The target is a CRAL-TRIO domain-containing protein from a Marinimicrobia bacterium, and the sequence shown may be just one domain of it. The site is a largely helical surface, with exposed hydrophobic side chains bordered by charged ones.

Target sequence: MFAEFNIDNFPIVIVTFSESIHYEEEFNQFLVYWLTLYNNKDDFSFIFDTRNMKNIPFKYAIKMTLFIKSLRKQPYHYLQKSLILVNDNTIKRLLDFVFTLQSPVAPVYLWLTEEDNKDILIETINQVTRVNLYENMIYIKPNSSLIPFL

The starting design is a 92-residue minibinder: DEEEEEEKVSRLEQKILDFLEAFGEDEIVEDDDDDDDDDDDIKEFLELVFQKIKKSGMSKKSAKKILKKLKKLFGKKKGVKGLLELYLKEFE

Computed backbone of the complex, before any changes:
């Protein structure tokens, strides 16, 4: 399983990624589950823990870029913000590139951290804003103002 | 403000080059794959990159540098090679 979704703390959805993608179906299942969250029609936010990820084939960076493009077509954007935990400059560069081609639909905060305490992570995503960044955290501006059907 | 626009173009160029360098020769896509879905994804991705370059106001030199790296990565895919050559021609 490439991505494990934990909804116990909804509206904060914690997604923990494995080291690698062995089968394309694992990546597809990740995207499908993401889309099912829109069916709830409730606002939510993500914590993406990418710190175990290592060698991600280029193919999936392409697929992720195109998926973000497709999210812009949704009539409503329930996703409020995302906190992405990184421990590796390679994953950070991958995410920077993806978001350069397709700006996120909601604020993204990239955080270089070793923090493992779930309660602290939840508190962090609830408190972060564009002007209130933690140390080693990067804000990525969404392109929501350019989505005409919103 | 022209200074802010020039910084945005420089950051775009650098982010694209950093990404492409991270996926160097080990990620060269061979044309022995029968999966047509991958070809369509690659073409759509390349169109996104090409349009971003064109809209950015990036210099022809910088644009050609990026497109040549993309050609190195994808140029062996027969369904994609022609598209990359058309993009490069735009900046000659």
């Amino acid at each position: 399983m490439f991505a494990e979704f934990n909804i116990d703390n909804f509206p904060i959805v914690i997604v923990t990624f494995s080291e690698s993608i062995h089968y394309e179906e694992e990546f597809n299942q990740f995207l499908v589950y993401w889309l099912t969250l829109y069916n709830n029609k409730d606002d939510f936010s993500f914590i993406f823990d990418t710190r175990n990820m290592k060698n991600i084939p280029f193919k999936y960076a392409i697929k992720m870029t195109l998926f973000i493009k497709s999210l812009r077509k949704q009539p409503y954007h329930y996703l409020q913000k995302s906190l992405i935990l990184v421990n590796d400059n390679t994953i950070k560069r991958l995410l920077d590139f993806v978001f350069t081609l397709q700006s996120p639909v909601a604020p993204v905060y990239l955080w270089l951290t070793e923090e493992d305490n779930k309660d602290i992570l939840i508190e962090t995503i609830n408190q972060v804003t564009r002007v209130n960044l933690y140390e080693n955290m990067i804000y990525i501006k969404p392109n929501s103002s350019l989505i005409p059907f919103l | 403000d022209e200074e802010e626009e020039e910084e945005k173009v420089s950051r775009l160029e650098q982010k694209i080059l950093d990404f492409l360098e991270a996926f160097g020769e080990d990620e060269i896509v061979e044309d022995d794959d029968d999966d047509d879905d991958d070809d369509d994804d690659i073409k759509e991705f390349l169109e996104l990159v090409f349009q971003k370059i064109k809209k950015s106001g990036m210099s022809k030199k910088s644009a050609k540098k990026i497109l040549k790296k993309l050609k190195k990565l994808f140029g062996k895919k027969k369904g994609v090679k022609g598209l990359l050559e058309l993009y490069l021609k735009e900046f000659e």

None of these binders has been made or assayed, so every structure and effect on binding is a prediction.

At the start, the binder's first two helices and part of its third cover target F58, I62, F97 and L101, while acidic binder residues pair with target K59, K63 and K69. Each step alters the current lead, meaning the best design so far, and all substitutions are in the binder.

## Step 1: Positions 27 and 45

E27D shortens a loop residue that grazes target P57 and F58. F45L replaces a helix 2 ring resting on target F58, I62, F97 and L101. Can leucine stand in for it?

The variant underperforms in silico and is dropped. L45 reaches the same partners, but D27 has no lasting contact and binder F74 loses target I62. Leucine may fill the space less completely.

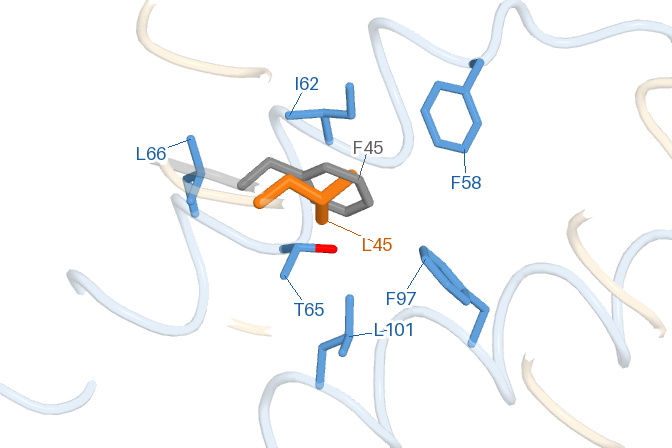
F45L near target F58, I62, F97 and L101, with the old side chain gray, the new one orange and target residues blue. These views use one predicted model apiece and draw its polar contacts as dashes; the text counts only contacts that most of the models share.

## Step 2: Positions 16 and 52

I16E puts an acid where helix 1 meets target F97. K52R replaces a helix 2 lysine that touches target L101 and hydrogen-bonds to the backbone of T100. How does this pair fare?

It is predicted to impair binding, so the starting design stays. E16 still meets F97, and R52 lies against T100 and L101 without the hydrogen bond. Both that loss and a charge beside an aromatic ring could be costly.

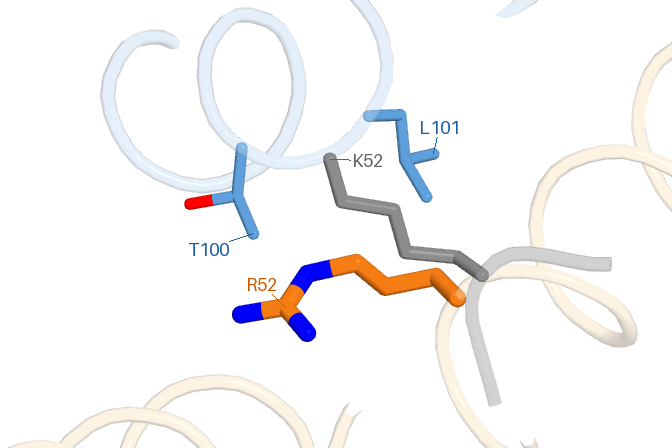
K52R beside target T100 and L101.

## Step 3: Positions 23 and 73

F23L shrinks a loop residue lying on target F58 and L94, and L73P puts proline in helix 3, where leucine brushes F58. What follows?

Predicted binding is about level, and neither substitution is kept. L23 retains only F58 and P73 has no stable contact, while binder D31 and D38 gain salt bridges to target K59 and K63. These may offset the losses, or the lost contacts may matter little.

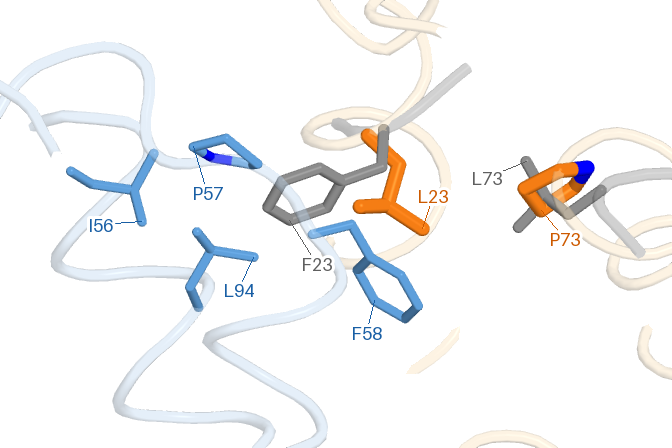
F23L and L73P near target I56, P57, F58 and L94.

## Step 4: Positions 12 and 48

L12E adds charge to a helix 1 position that grazes target T100. L48I reshapes a helix 2 residue lying against target K69 and Q102. Does the fit change?

This variant outperforms in silico and becomes the current lead. E12 settles on T100, and I48 contacts target T65 and L101. Binder K15, I16 and L20 gain target D96, T100 and F58, respectively. Helix 1 seems to sit more snugly, though neither substitution can be credited alone.

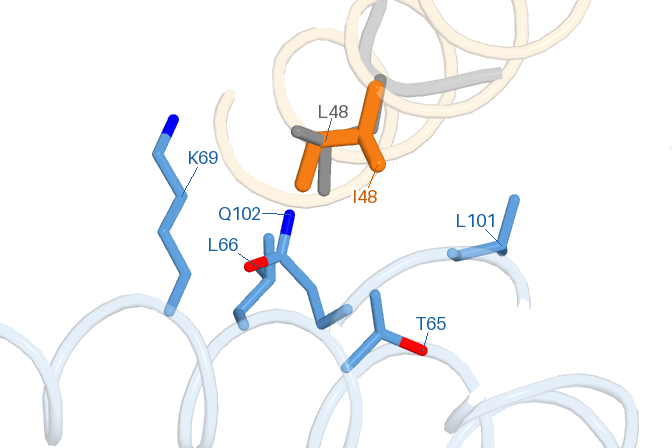
L48I among target T65, L66, K69, L101 and Q102.

## Step 5: Positions 19, 20, 44 and 48

F19H and L20I alter helix 1 residues covering target F58 and F97, with F19 also reaching A61 and L94. E44W replaces the partner of target L66 and K69, and I48E puts an acid at the contact with T65 and L101. What does the combination do?

It is predicted to impair binding severely and is discarded. No reliable bound structure emerges. Polar side chains at the hydrophobic contacts, and removal of the acid facing K69, are plausible causes.

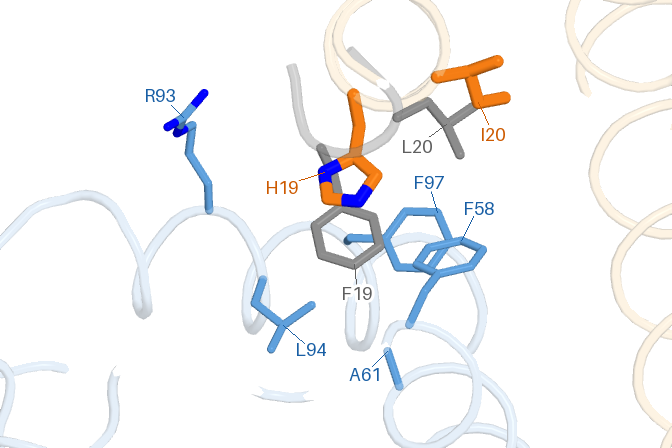
F19H and L20I with target F58, A61, R93, L94 and F97.

## Step 6: Positions 45 and 49

F45L replaces the ring that now spans target F58, I62, T65, F97 and L101. V49L enlarges its neighbor on target L101. Can two leucines cover this surface?

They underperform badly in silico, leaving the current lead in place. L49 keeps L101, but L45 misses F58 and F97, and several helix 1 contacts disappear. The ring probably helps seat both helices.

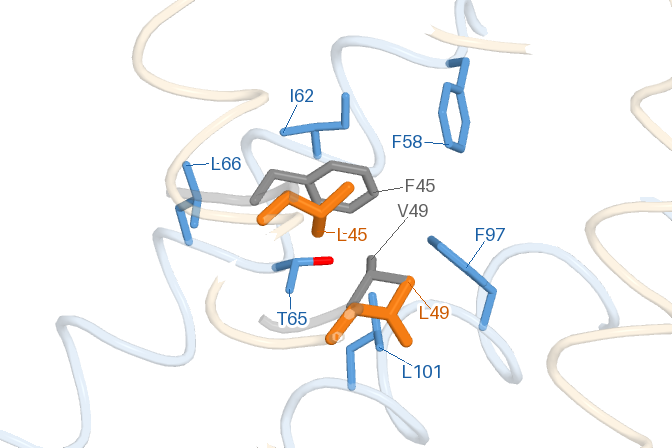
F45L and V49L facing target F58, I62, F97 and L101.

## Step 7: Positions 14 and 74

Q14K changes a helix 1 residue with no regular target contact. F74L replaces a helix 3 ring touching target F58 and I62. How does leucine do here?

The pair is predicted to improve binding, and both substitutions carry forward. L74 keeps both partners while K14 stays clear of the target. Binder L70 gains target F58 and binder F19 gains R93, although binder K52 loses its hydrogen bond. A smaller hydrophobe may let helix 3 settle closer.

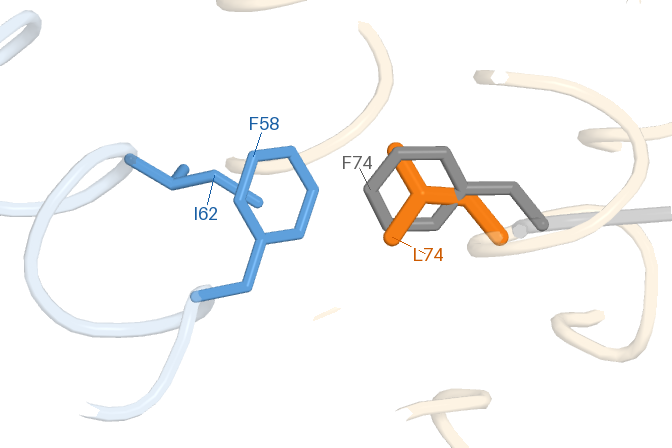
F74L against target F58 and I62.

## Step 8: Positions 45 and 74

F45V shrinks the ring between target F58 and F97, and L74S makes the contact with target F58 and I62 small and polar. What is the effect?

Predicted binding is greatly impaired, and the variant is set aside. V45 touches only target I62 and L66, S74 disengages, and binder I16 loses F97 and T100. New salt bridges from binder D38 apparently cannot replace the hydrophobic packing.

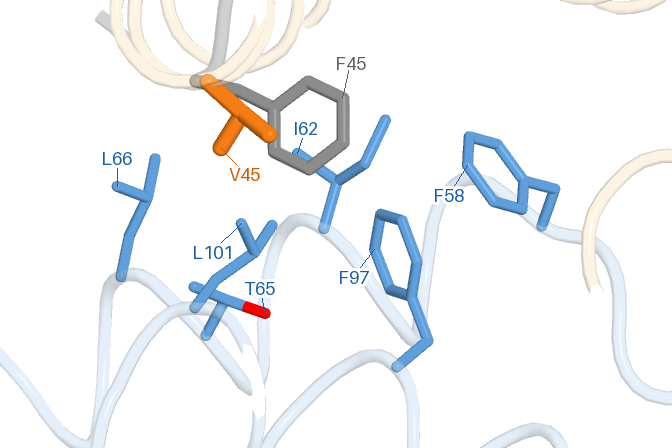
F45V with target F58, I62, L66, F97 and L101.

## Step 9: Positions 12, 16, 48 and 74

E12S and I16Y change residues on target T100, with I16 also touching F97. I48Q alters the contact with target T65, K69 and L101, and L74F restores the ring by F58 and I62. Does the interface accommodate them?

The variant underperforms by a wide margin in silico and is rejected. Its binding position is too uncertain to read contacts from. Tyrosine might crowd F97, and glutamine may suit L101 poorly.

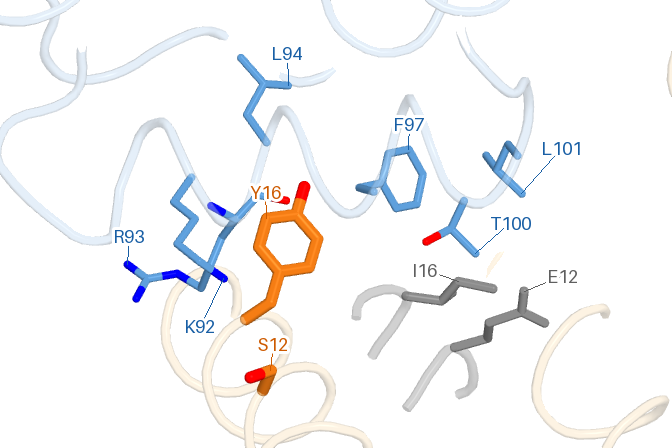
I16Y and E12S laid onto the earlier design's pose, near target F97, T100 and L101.

## Step 10: Positions 15 and 19

K15Q neutralizes the helix 1 residue against target D96. F19L replaces the ring touching target F58, A61, R93, L94 and F97. Which way does this go?

A large impairment of binding is predicted, so the current lead stands. Q15 hydrogen-bonds to target T100, but L19 retains only R93 and F97. Leucine seems too small to span the patch.

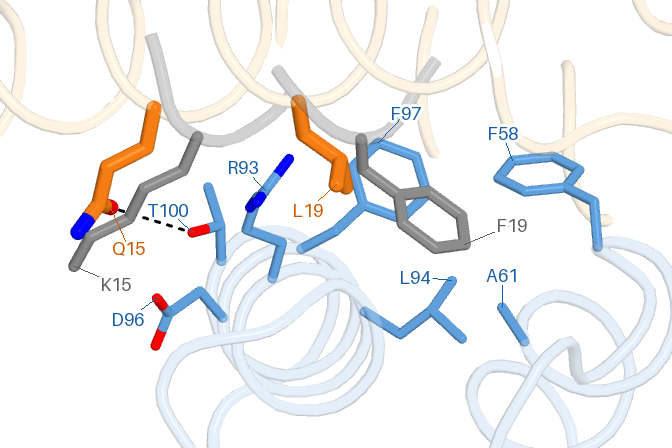
F19L and K15Q near target F58, R93, D96, F97 and T100.

## Step 11: Positions 15 and 73

K15I removes the charge beside target D96, and L73I reshapes a residue on target F58. Do these isoleucines make a difference?

The variant performs about the same in silico and is not adopted. Both keep their partners, suggesting that the charge at binder position 15 is dispensable.

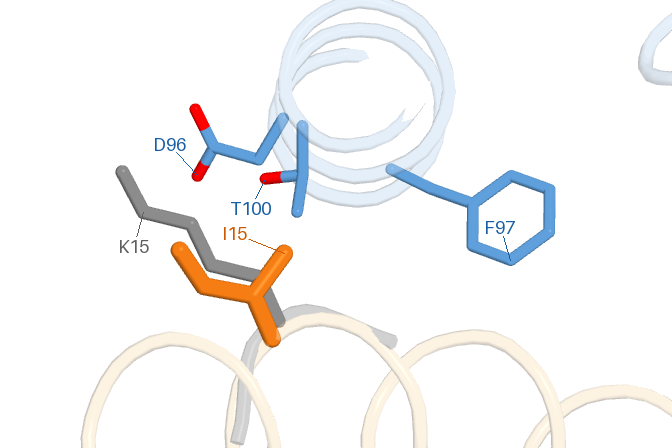
K15I near target D96, F97 and T100.

## Step 12: Positions 16, 23, 41 and 92

I16L alters the contact with target F97 and T100, and F23K replaces a ring on target F58. D41E lengthens a helix 2 acid on target L66, while E92N changes a terminal residue without a target partner. What do they add up to?

They are predicted to improve binding, giving a new current lead. L16 also reaches target L101, and E41 forms a salt bridge with K63. K23 stays on F58 and hydrogen-bonds to the target backbone at I56, as binder E27 now does at F58. Longer reach and polar contacts at the rim may both contribute.

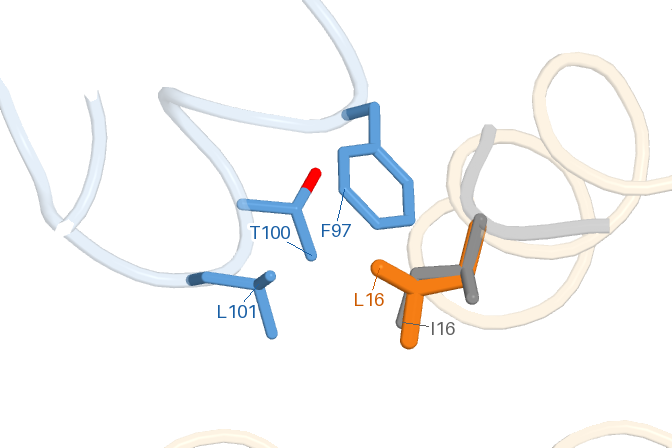
I16L beside target F97, T100 and L101.

## Step 13: Positions 12, 35, 41 and 74

E12R reverses the charge by target T100, and E41R does so by K63 and L66. D35V changes a loop residue without lasting contacts, and L74Y puts tyrosine at the contact with target F58 and I62. How is binding affected?

It is predicted to be heavily impaired, and nothing is retained. The complex cannot be modelled with confidence, but R41 could repel K63 and Y74 could crowd its neighbors.

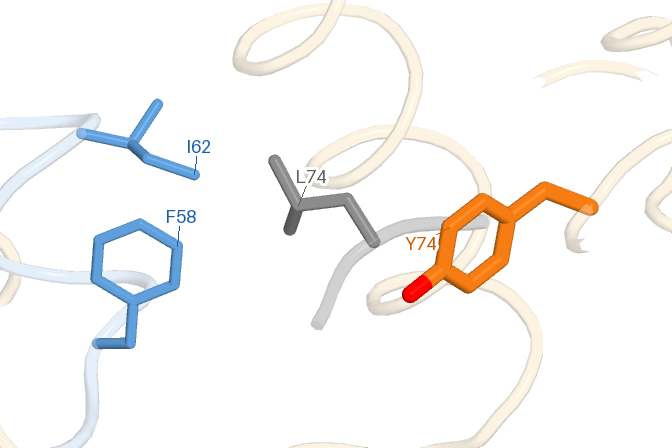
L74Y laid onto the earlier design's pose, beside target F58 and I62.

## Step 14: Positions 19, 27, 35 and 74

F19I replaces the ring reaching from target F58 to F97, and E27Y replaces the acid bonded to the F58 backbone. D35F changes a loop residue free of the target, and L74Y again alters the contact with F58 and I62. Do rings in new places serve as well?

This design falls far behind in silico and is dropped. Y27 finds target N55, T90 and L94, but F35 finds no partner. I19 loses A61 and L94, Y74 only skims its partners, and binder K23 loses its hydrogen bond. Central packing probably matters more than the added loop contacts.

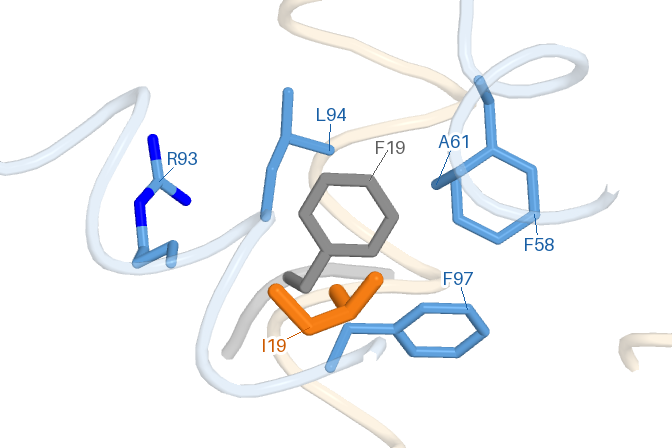
F19I among target F58, A61, R93, L94 and F97.

## Step 15: Positions 20, 27, 41 and 44

L20E puts an acid at the contact with target F58 and F97, and E27F replaces the partner of the F58 backbone. E41R and E44L remove the acids paired with target K63 and K69. What comes of this redistribution of charge?

The variant underperforms sharply in silico, with no dependable pose, and is discarded. It probably suffers from burying a charge while giving up salt bridges.

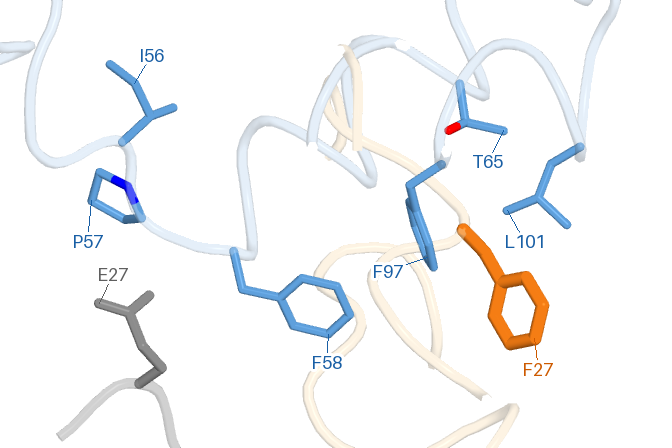
E27F laid onto the earlier design's pose, near target I56, P57 and F58.

## Step 16: Positions 33 and 45

D33E lengthens a loop acid with no regular target contact, and F45V again shrinks the ring between target F58 and F97. How does valine do in this setting?

It is predicted to impair binding, so the current lead remains. V45 touches target I62, T65 and L66 but loses F58, F97 and L101. Since E33 stays off the target, the missing ring is the likelier cause.

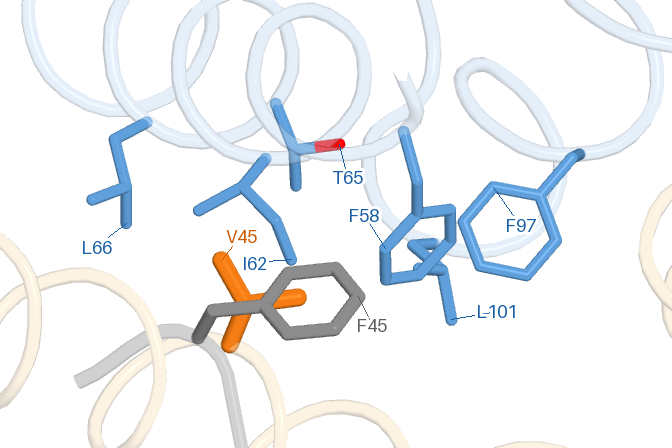
F45V near target F58, I62, T65, L66, F97 and L101.

## Step 17: Positions 29 and 73

V29M lengthens a loop residue with no stable target partner, and L73I again reshapes a contact with target F58. Does the extra length matter?

Predicted binding is essentially unchanged, and the pair is not kept. M29 reaches target F58 and K59 and I73 stays on F58, but binder L74 loses I62. Gain and loss may cancel.

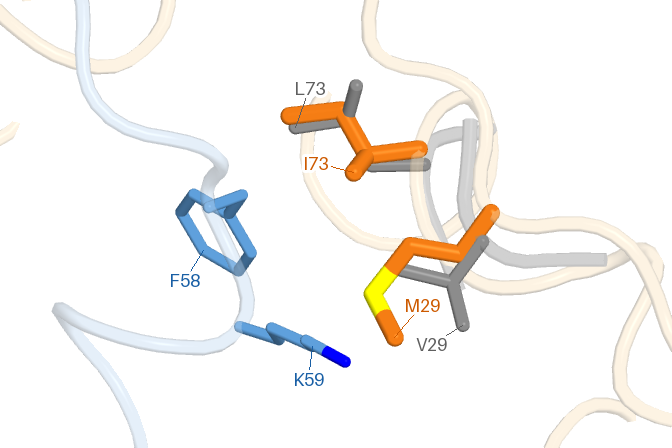
V29M and L73I by target F58 and K59.

## Step 18: Positions 15, 16, 23 and 73

K15A trims the residue on target D96, and L16I restores isoleucine by F97, T100 and L101. K23Q replaces the lysine bonded to the target I56 backbone and lying on F58, and L73F enlarges another F58 contact. What is the net result?

The variant roughly matches the current lead in silico and does not replace it. A15 and F73 keep their partners, I16 loses L101, and Q23 merely brushes F58. Binder F19 and F45 also lose target R93 and F58, respectively. The contacts do not explain why predicted binding holds up.

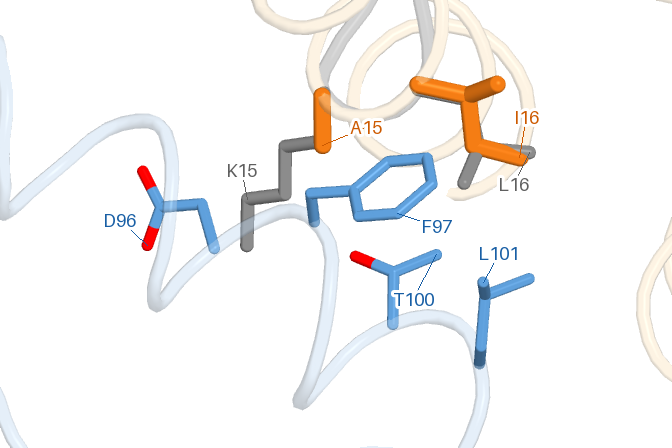
L16I and K15A near target D96, F97, T100 and L101.

## What the predictions favor

The best design is the one from step 12, which far outperforms the start in silico and has a confidently modelled interface. It carries L12E, Q14K, I16L, F23K, D41E, L48I, F74L and E92N.

Final sequence: DEEEEEEKVSREEKKLLDFLEAKGEDEIVEDDDDDDDDDDEIKEFLEIVFQKIKKSGMSKKSAKKILKKLKKLLGKKKGVKGLLELYLKEFN

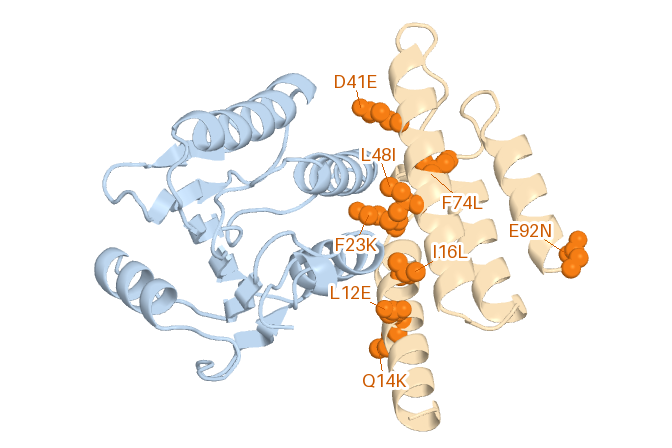
The final complex, with the target pale blue, the binder pale orange and side chains that differ from the start as orange spheres.

The predictions favor broad hydrophobic cover of target F58, I62, F97 and L101. Phenylalanines at binder positions 19 and 45 appear to carry the interface, since every variant replacing either underperforms. Around them, aliphatic side chains are favored: leucine or isoleucine at 16, leucine at 20 and 74, isoleucine at 48 and valine at 49. At the rim, the predictions favor glutamates at binder positions 41 and 44, facing target K63 and K69, while 15, 23 and 73 tolerate varied side chains.

Most of this evidence comes from combined substitutions. With that caution, the predictions argue against shrinking the two central rings, putting polar or charged residues at 16, 20, 48 or 74, and placing a positive charge opposite target K63.